# Substitutions in a nanobody against a Vitreoscilla LprI-like domain protein

The target was the lysozyme inhibitor LprI-like N-terminal domain-containing protein from Vitreoscilla.

Target sequence: MKFTSVWFIGALMTISAVAYTQPTYDPECYAKAQYAQDAQRCNQIRHQHFDRILNQSYQALLKKQSKTGQKSLRQIQRAWLQERDDVCHELVAKAVVSAGQIGDACFADWTEERALTMRVWLQKNKRF

Starting nanobody (numbered sequentially, like the target): QVQLVESGGGSVQAGGSLRLSCAASGSISDIRIMGWFRQAPGKEREGVAALRRKYGVAYYANSVKGRFTVSLDNAKNTVYLQMNSLKPEDTALYYCAAVREAVGRPLDPNDYDYWGQGTQVTVSA

Computed backbone of the complex, before any changes:
């Protein structure tokens, strides 16, 4: 049976009273990378950046939904989170080398794509 | 400006196989998901299978799991539906569809923007 843990978007704590910022994602991060650990760092920062955008867009989209639409959107987003986790963990499990880099890239790629999709749903006032 | 052309439909006896093709052309570089849908007489259009191009992730309706396989030839921009162990209940007009945005419901026809004309599949008992 699927895991019972619920991942809320933004499960990583951003404490609102904390003035310290997480690293800002630079789109040129990969072009500046010289070593494998630099590219892995780029993936981690990119994942965190788009996780924030995804959570902001998701909350904004929920506010535009009816009560029934909110239920549908929450179910859809929970299913997507599980799908991302399943796909990315399977890639890691199959990796012979560089499992951490493969996993970080997978999570960053999936999260970026979803965040951009949710921005489009916001722009189109999509109802769920 | 996306065109989808299905082919490979036809008539077979139950237990037989067919392979459908969907060739995509036009402004297709940012198509993220391609899917197969079907509509039998008197029924609503339903999702059959879909393929997310990034990472090659496939989705299947429960009624076709283990019998149907979706795949993609990136060089030809063609998605295929291999249909094995066909049943009379698989008789329908089969449509190819595509969407630029990632969707949360890959098998929901309402999430797709571009559609082909359809190809008929008929499975006799």
């Amino acid at each position: 049976m699927k895991f019972t843990s619920v991942w809320f978007i933004g499960a990583l704590m951003t404490i609102s009273a904390v003035a310290y910022t997480q690293p800002t994602y630079d789109p040129e991060c990969y072009a500046k990378a010289q070593y494998a650990q630099d590219a892995q760092r780029c993936n981690q920062i990119r994942h965190q950046h788009f996780d924030r955008i995804l959570n902001q867009s998701y909350q904004a989209l929920l506010k535009k939904q009816s009560k029934t639409g909110q239920k549908s959107l929450r179910q859809i987003q929970r299913a997507w989170l599980q799908e991302r986790d399943d796909v990315c963990h399977e890639l890691v499990a199959k990796a012979v080398v560089s499992a951490g880099q493969i996993g970080d890239a997978c999570f960053a790629d999936w999260t970026e794509e979803r965040a951009l999709t949710m921005r489009v749903w916001l722009q189109k006032n999509k109802r769920f | 400006q996306v065109q989808l052309v299905e082919s490979g439909g036809g008539s077979v006896q139950a237990g037989g196989s067919l392979r459908l093709s969907c060739a995509a052309s036009g402004s297709i570089s940012d198509i993220r998901i391609m899917g197969w849908f079907r509509q039998a007489p008197g029924k609503e259009r339903e999702g059959v299978a879909a393929l997310r191009r990034k990472y090659g992730v496939a989705y299947y309706a429960n009624s076709v799991k283990g019998r149907f396989t979706v795949s993609l030839d990136n060089a030809k921009n063609t998605v295929y539906l291999q249909m094995n162990s066909l049943k009379p209940e698989d008789t329908a007009l089969y449509y190819c569809a595509a969407v630029r945005e990632a969707v949360g419901r890959p098998l929901d026809p309402n999430d797709y923007d571009y559609w082909g004309q359809g190809t008929q599949v008929t499975v006799s008992a």

Every structure and binding outcome here is a prediction from a computed model, not a measurement.

## Y55T

Y55T likely made the nanobody a looser binder than the parent sequence, meaning the best design so far, which here was the starting one. The substitution swapped a large aromatic side chain in CDR2 for a small polar one. Neither version had a reliably modelled position on the target, so no particular contact could be blamed.

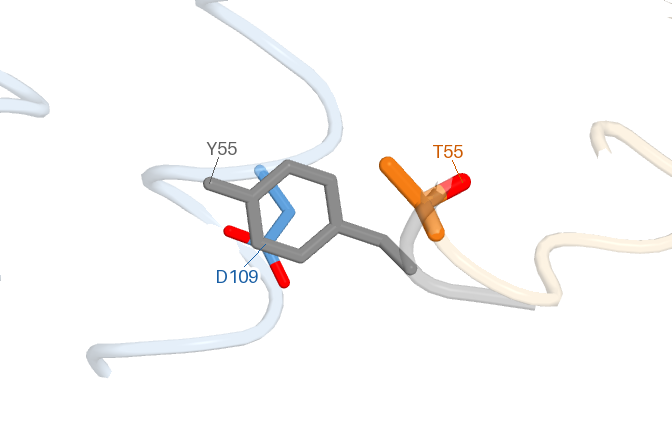
Y55T near target D109, with the old binder overlaid on the new pose, the old side chain in gray, the new one in orange and target residues in blue. Here and below, any dashes link polar atoms that lie close in one sampled model; the discussion ignores those that don't recur across predictions.

## Y55I

For predicted binding to the target, Y55I was detrimental. Isoleucine kept this CDR2 position hydrophobic but gave up the ring and hydroxyl. The binder's placement remained uncertain, and the starting sequence stayed the parent.

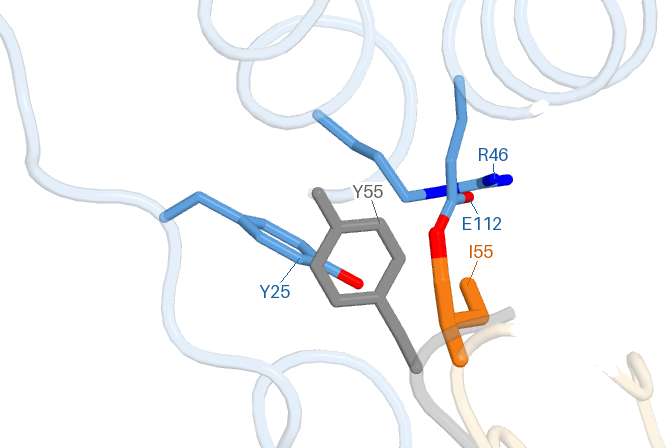
Y55I with target Y25, R46 and E112, the old binder overlaid on the new pose.

## V57P

In this binder, V57P reduced predicted binding. Proline restricts the backbone and removes an amide hydrogen, which CDR2 may have tolerated poorly, but there was no trustworthy complex in which to check.

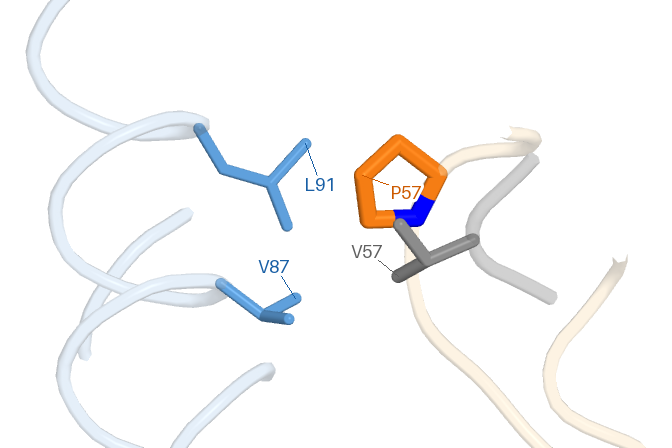
V57P beside target V87 and L91, the old binder overlaid on the new pose.

## V57G

The sequence containing V57G was predicted to bind more loosely. Glycine frees the backbone where proline stiffens it, yet both fell behind valine. Its branched side chain may have helped shape CDR2, although this design also lacked a dependable pose.

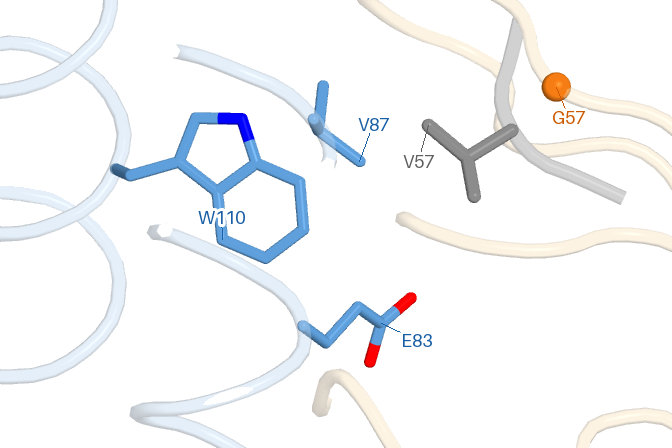
V57G with target E83, V87 and W110.

## Y59V

With Y59V included, the binder was expected to underperform the parent sequence. Valine shortened this CDR2 side chain and removed its ability to hydrogen bond. The models were too uncertain to show whether either change mattered.

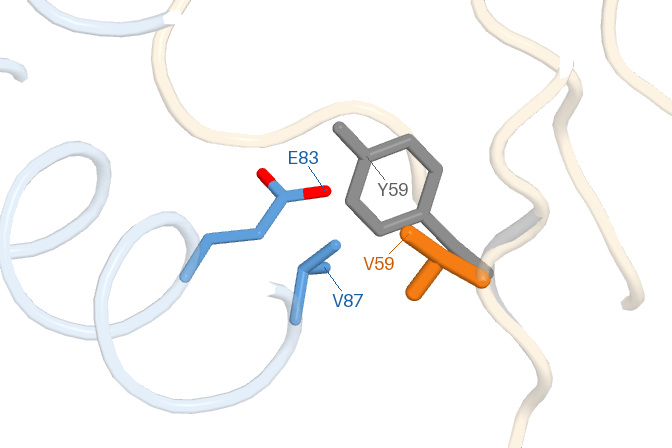
Y59V near target E83 and V87, the old binder overlaid on the new pose.

## R32N and R52V

Two substitutions were made together, R32N in CDR1 and R52V in CDR2, and the predicted outcome was a decline. Each removed a long, positively charged side chain. Their effects could not be separated, and no convincing binding mode emerged.

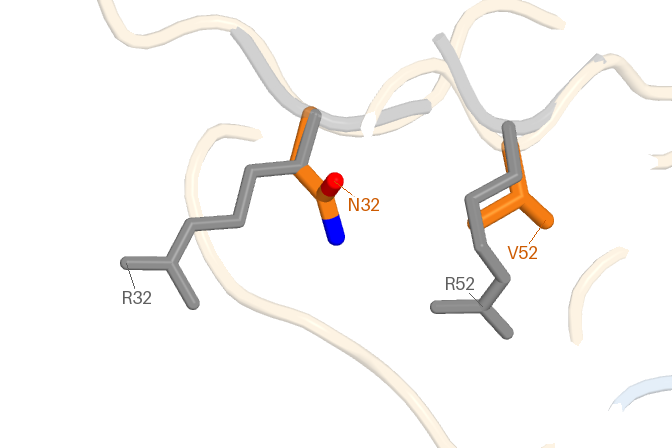
R32N and R52V, the old binder overlaid on the new pose, with no target residue close enough to draw.

## E101K

E101K likely made the nanobody a looser binder than its parent. It reversed a charge in CDR3 while keeping a long, flexible side chain. With the docking still unresolved, contacts offered no explanation, and the starting sequence remained the parent.

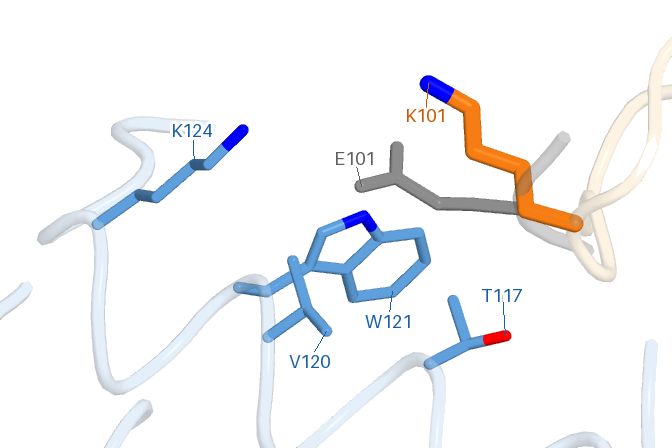
E101K with target T117, V120, W121 and K124.

## G104A

For predicted binding, G104A was beneficial. The glycine version had no reliable pose, but with alanine the model placed the binder confidently, and this CDR3 residue nestled against target I76, W121 and F128.

Alanine adds only a methyl group, a good match for a small space among aliphatic and aromatic side chains. It also narrows the backbone's choice of conformations, so it may have both filled a hydrophobic recess and steadied the loop. This design became the parent sequence.

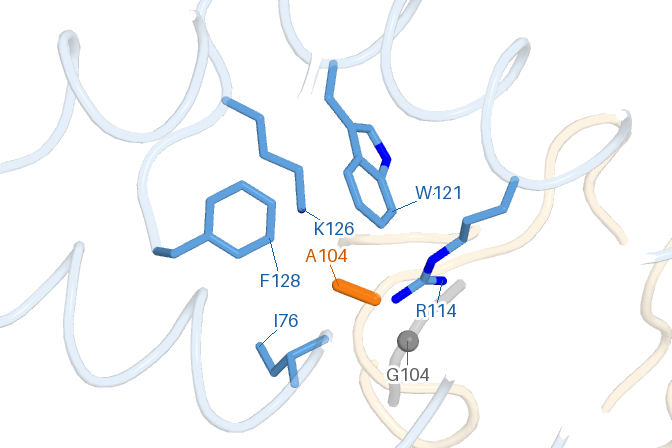
G104A among target I76, R114, W121, K126 and F128.

## P106Y

P106Y boosted predicted binding. The proline in CDR3 had made no consistent contact with the target, whereas tyrosine lay against target E83 and formed a hydrogen bond to it.

Tyrosine suits an exposed glutamate because its ring can cover the side chain's carbon stem while its hydroxyl donates to the carboxylate. That added reach plausibly accounted for the gain. P106Y joined G104A in the parent sequence.

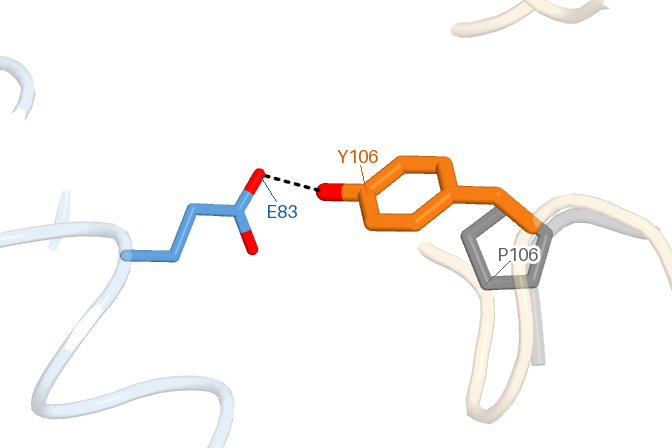
P106Y next to target E83.

## R32K and A102P

The sequence containing R32K and A102P was predicted to bind about as tightly as its parent. In CDR1, R32 had rested against target E113 and formed a salt bridge with it, while lysine only grazed that residue. In CDR3, A102 had touched target E113 and T117 and made a backbone hydrogen bond to T117. Proline, which has no amide hydrogen to donate, kept only the E113 contact.

Elsewhere, binder E101 lost its contact with target V120 and binder V103 lost its backbone hydrogen bond to target R114, while binder Y55 gained a hydrogen bond to target W110. So many losses do not readily explain an even result. Neither substitution was kept.

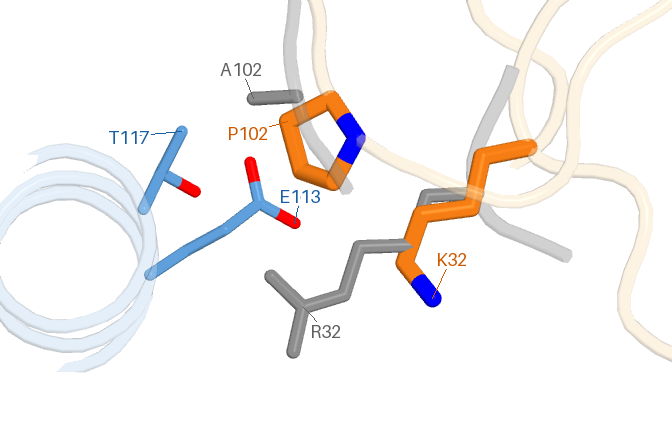
R32K and A102P with target E113 and T117.

## R52Y and Y106F

With R52Y and Y106F included, the binder was expected to fall far behind the parent sequence. R52 in CDR2 had leaned on target W110 and formed a salt bridge with target E113, and Y106 in CDR3 had hydrogen bonded to target E83. After the substitutions, the model could no longer place the binder reliably.

Tyrosine cannot supply arginine's charge, and phenylalanine lacks tyrosine's hydroxyl. The pair thus removed two partners for acidic target residues, and either loss, or both, could have caused the drop.

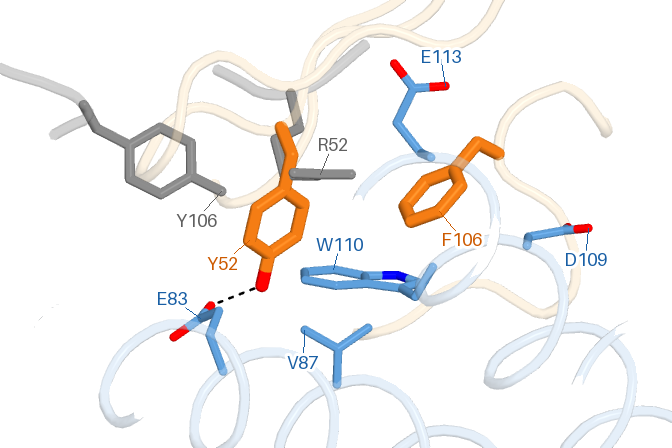
R52Y and Y106F with target E83, V87, D109, W110 and E113.

## R52Y and Y55A

R52Y was next combined with Y55A, and the predicted outcome was a steep decline. In the parent, binder Y55 sat against target L91, C106, D109 and W110 and hydrogen bonded to D109. Alanine is too short to span that surface, and R52Y again removed the charge that had paired with target E113.

The pose became uncertain. Both designs containing R52Y fared badly, but each carried a second substitution, so its own cost remained unknown.

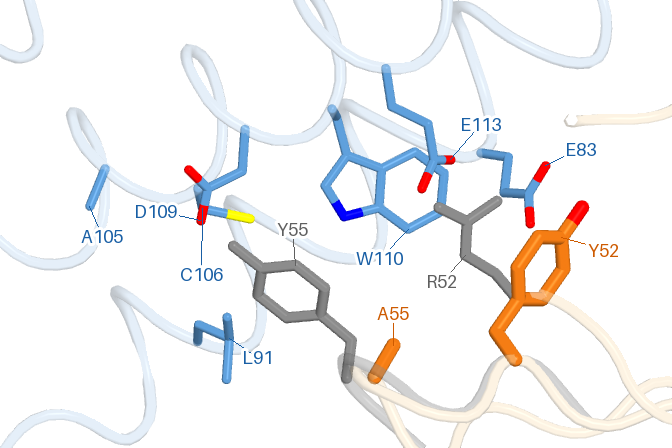
R52Y and Y55A overlaid on the earlier design's pose, with target residues including L91, C106, D109, W110 and E113.

## R105D

R105D likely made the nanobody a far looser binder than its parent. R105 in CDR3 had packed against target I76, whereas aspartate made no lasting contact. Its neighbors suffered too: binder A104 lost I76, and binder Y106 lost both its packing and its hydrogen bond with target E83. Binder V57 gained a contact with target W110.

Arginine's long carbon stem can lie on a hydrophobic residue while holding its charge clear. Aspartate is short and oppositely charged, and it appeared to unsettle this whole stretch of the loop. The parent kept R105.

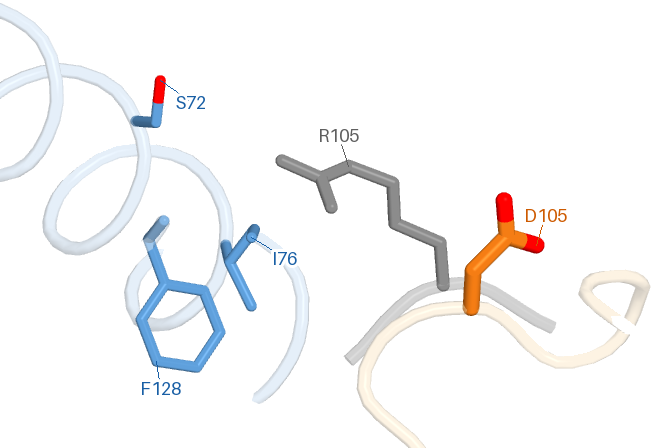
R105D with target S72, I76 and F128.

## A104G

For predicted binding, the reversion A104G was detrimental. Alanine's contacts with target I76, W121 and F128 disappeared, and glycine made no stable ones in their place. Binder A102 also lost its packing on target E113 and T117 and its backbone hydrogen bond to T117.

New contacts appeared, with binder R52 forming a salt bridge to target E83, binder K54 touching target D109 and binder E101 touching target T117. They evidently did not compensate, supporting the idea that the methyl group helped seat CDR3. A104 stayed.

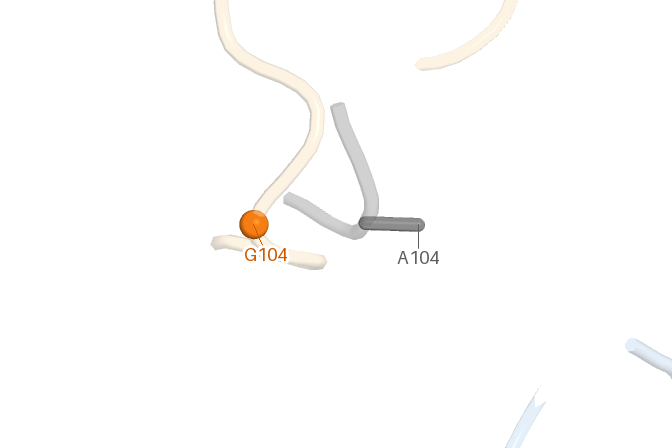
A104G, the old binder overlaid on the new pose, with no target residue close enough to draw.

## Y55I

In the parent carrying G104A and P106Y, Y55I sharply reduced predicted binding. Tyrosine had covered target L91, C106, D109 and W110 and hydrogen bonded to D109, but with isoleucine the binder had no well-defined pose.

Isoleucine offers neither a flat ring nor a polar tip. As in the starting sequence, hydrophobicity alone seemed insufficient at this position.

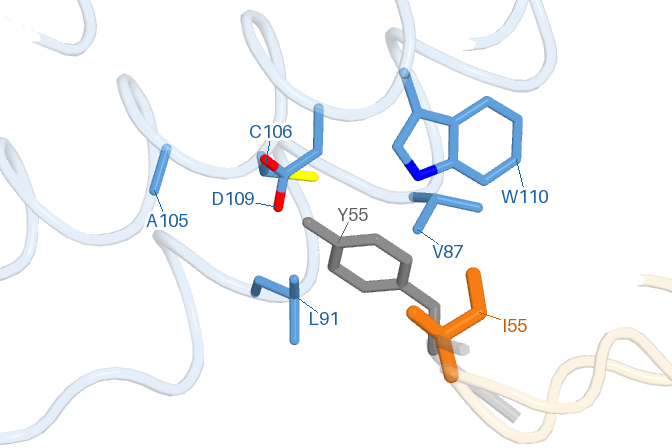
Y55I overlaid on the earlier design's pose, with target V87, L91, A105, C106, D109 and W110.

## Y55F

The sequence containing Y55F was predicted to bind much more loosely. Phenylalanine kept the ring that had packed on the target and removed only the hydroxyl, yet the confident pose was lost.

This pointed to the hydrogen bond with target D109 as an important anchor. Threonine has a hydroxyl too, but on a much shorter side chain, and it had not helped the starting sequence. Position 55 appeared to need the ring and hydroxyl together, and the parent kept its tyrosine.

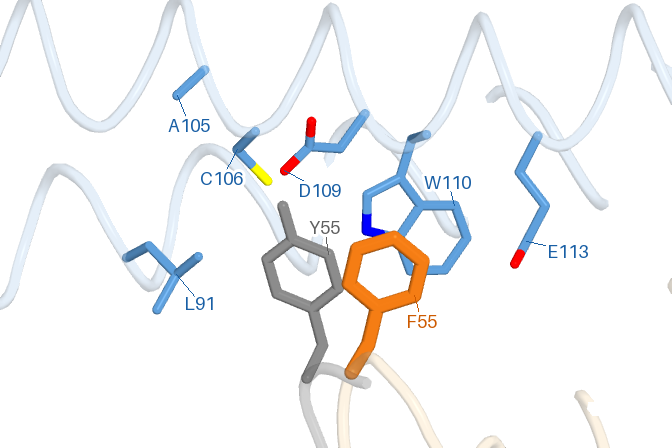
Y55F with target L91, A105, C106, D109, W110 and E113.

## E101V and A102G

With E101V and A102G included, the binder was expected to outbind the parent sequence by a wide margin. In CDR3, E101 had touched only target V120, while valine packed against both T117 and V120. Glycine gave up A102's packing on target E113 and T117 but kept the backbone hydrogen bond to T117. Farther along the loop, binder D113 gained a salt bridge with target K124.

Valine probably suited the methyl groups of T117 and V120 better than a charged glutamate did, and glycine may have let the backbone settle against the target helix. Neither substitution was tried alone, so the credit belonged to the pair. Both entered the parent sequence.

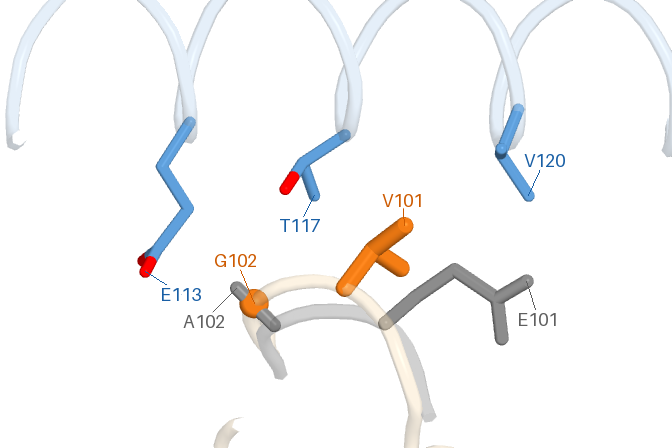
E101V and A102G with target E113, T117 and V120.

## K54R and V103L

K54R in CDR2 and V103L in CDR3 were introduced together, and the predicted outcome was a large decline. Arginine kept lysine's salt bridge with target D109, and leucine kept valine's backbone hydrogen bond to target R114. Binder V57 also gained a contact with target V87.

The contacts did not explain the drop. Both replacements were larger and may have fitted less comfortably, but neither could be singled out, and neither was kept.

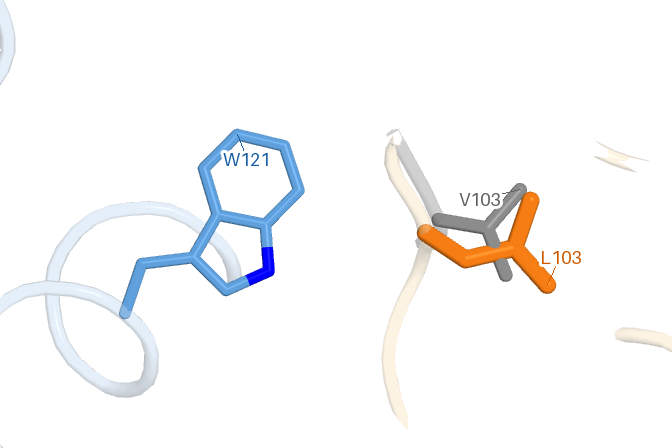
V103L, from the K54R and V103L design, beside target W121.

## What the predictions favor for this target

The best design carried E101V, A102G, G104A and P106Y, all in CDR3. It had a confidently modelled interface and was predicted to bind far better than the starting nanobody.

Final sequence: QVQLVESGGGSVQAGGSLRLSCAASGSISDIRIMGWFRQAPGKEREGVAALRRKYGVAYYANSVKGRFTVSLDNAKNTVYLQMNSLKPEDTALYYCAAVRVGVARYLDPNDYDYWGQGTQVTVSA

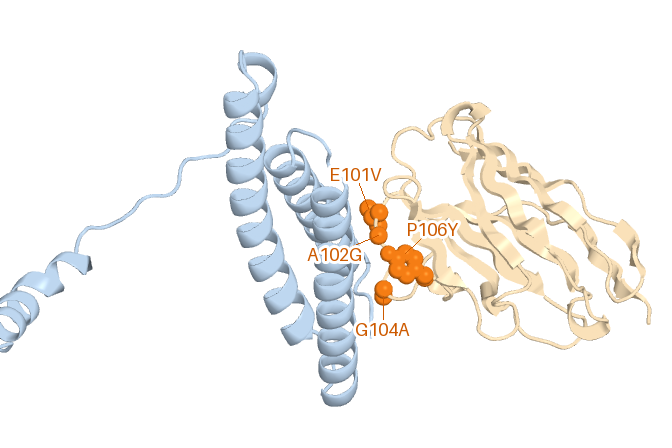
The final complex, with the target in pale blue, the binder in pale orange and side chains that differ from the start as orange spheres.

The predictions favor a binder that combines close hydrophobic packing with polar partners for the charges on this mostly helical surface. In CDR3, that means alanine at 104 against target I76, W121 and F128, the long stem of R105 on target I76, and tyrosine at 106 reaching target E83. Valine at 101, on target T117 and V120, is favored together with glycine at 102. The backbones of binder G102 and V103 hydrogen bond to target T117 and R114, respectively.

In CDR2, the clearest preference is tyrosine at 55, whose ring covered target V87, L91, C106 and W110 in the final model while it hydrogen bonded to D109. Complementary charges complete the modelled interface: binder R32 and R52 with target E113, binder K54 with target D109, and binder D111 and D113 with target K126 and K124. Binder Y59 adds a hydrogen bond to target E83. These supporting roles are less certain, since none was tested by a single substitution in a confidently placed binder.

The predictions argue against glycine at binder position 104, aspartate at 105, and losing either the ring or the hydroxyl at 55. They also discourage replacing R52, though that was only tried in pairs, and enlarging 54 and 103 together. Even conservative substitutions can carry a large predicted cost on this surface.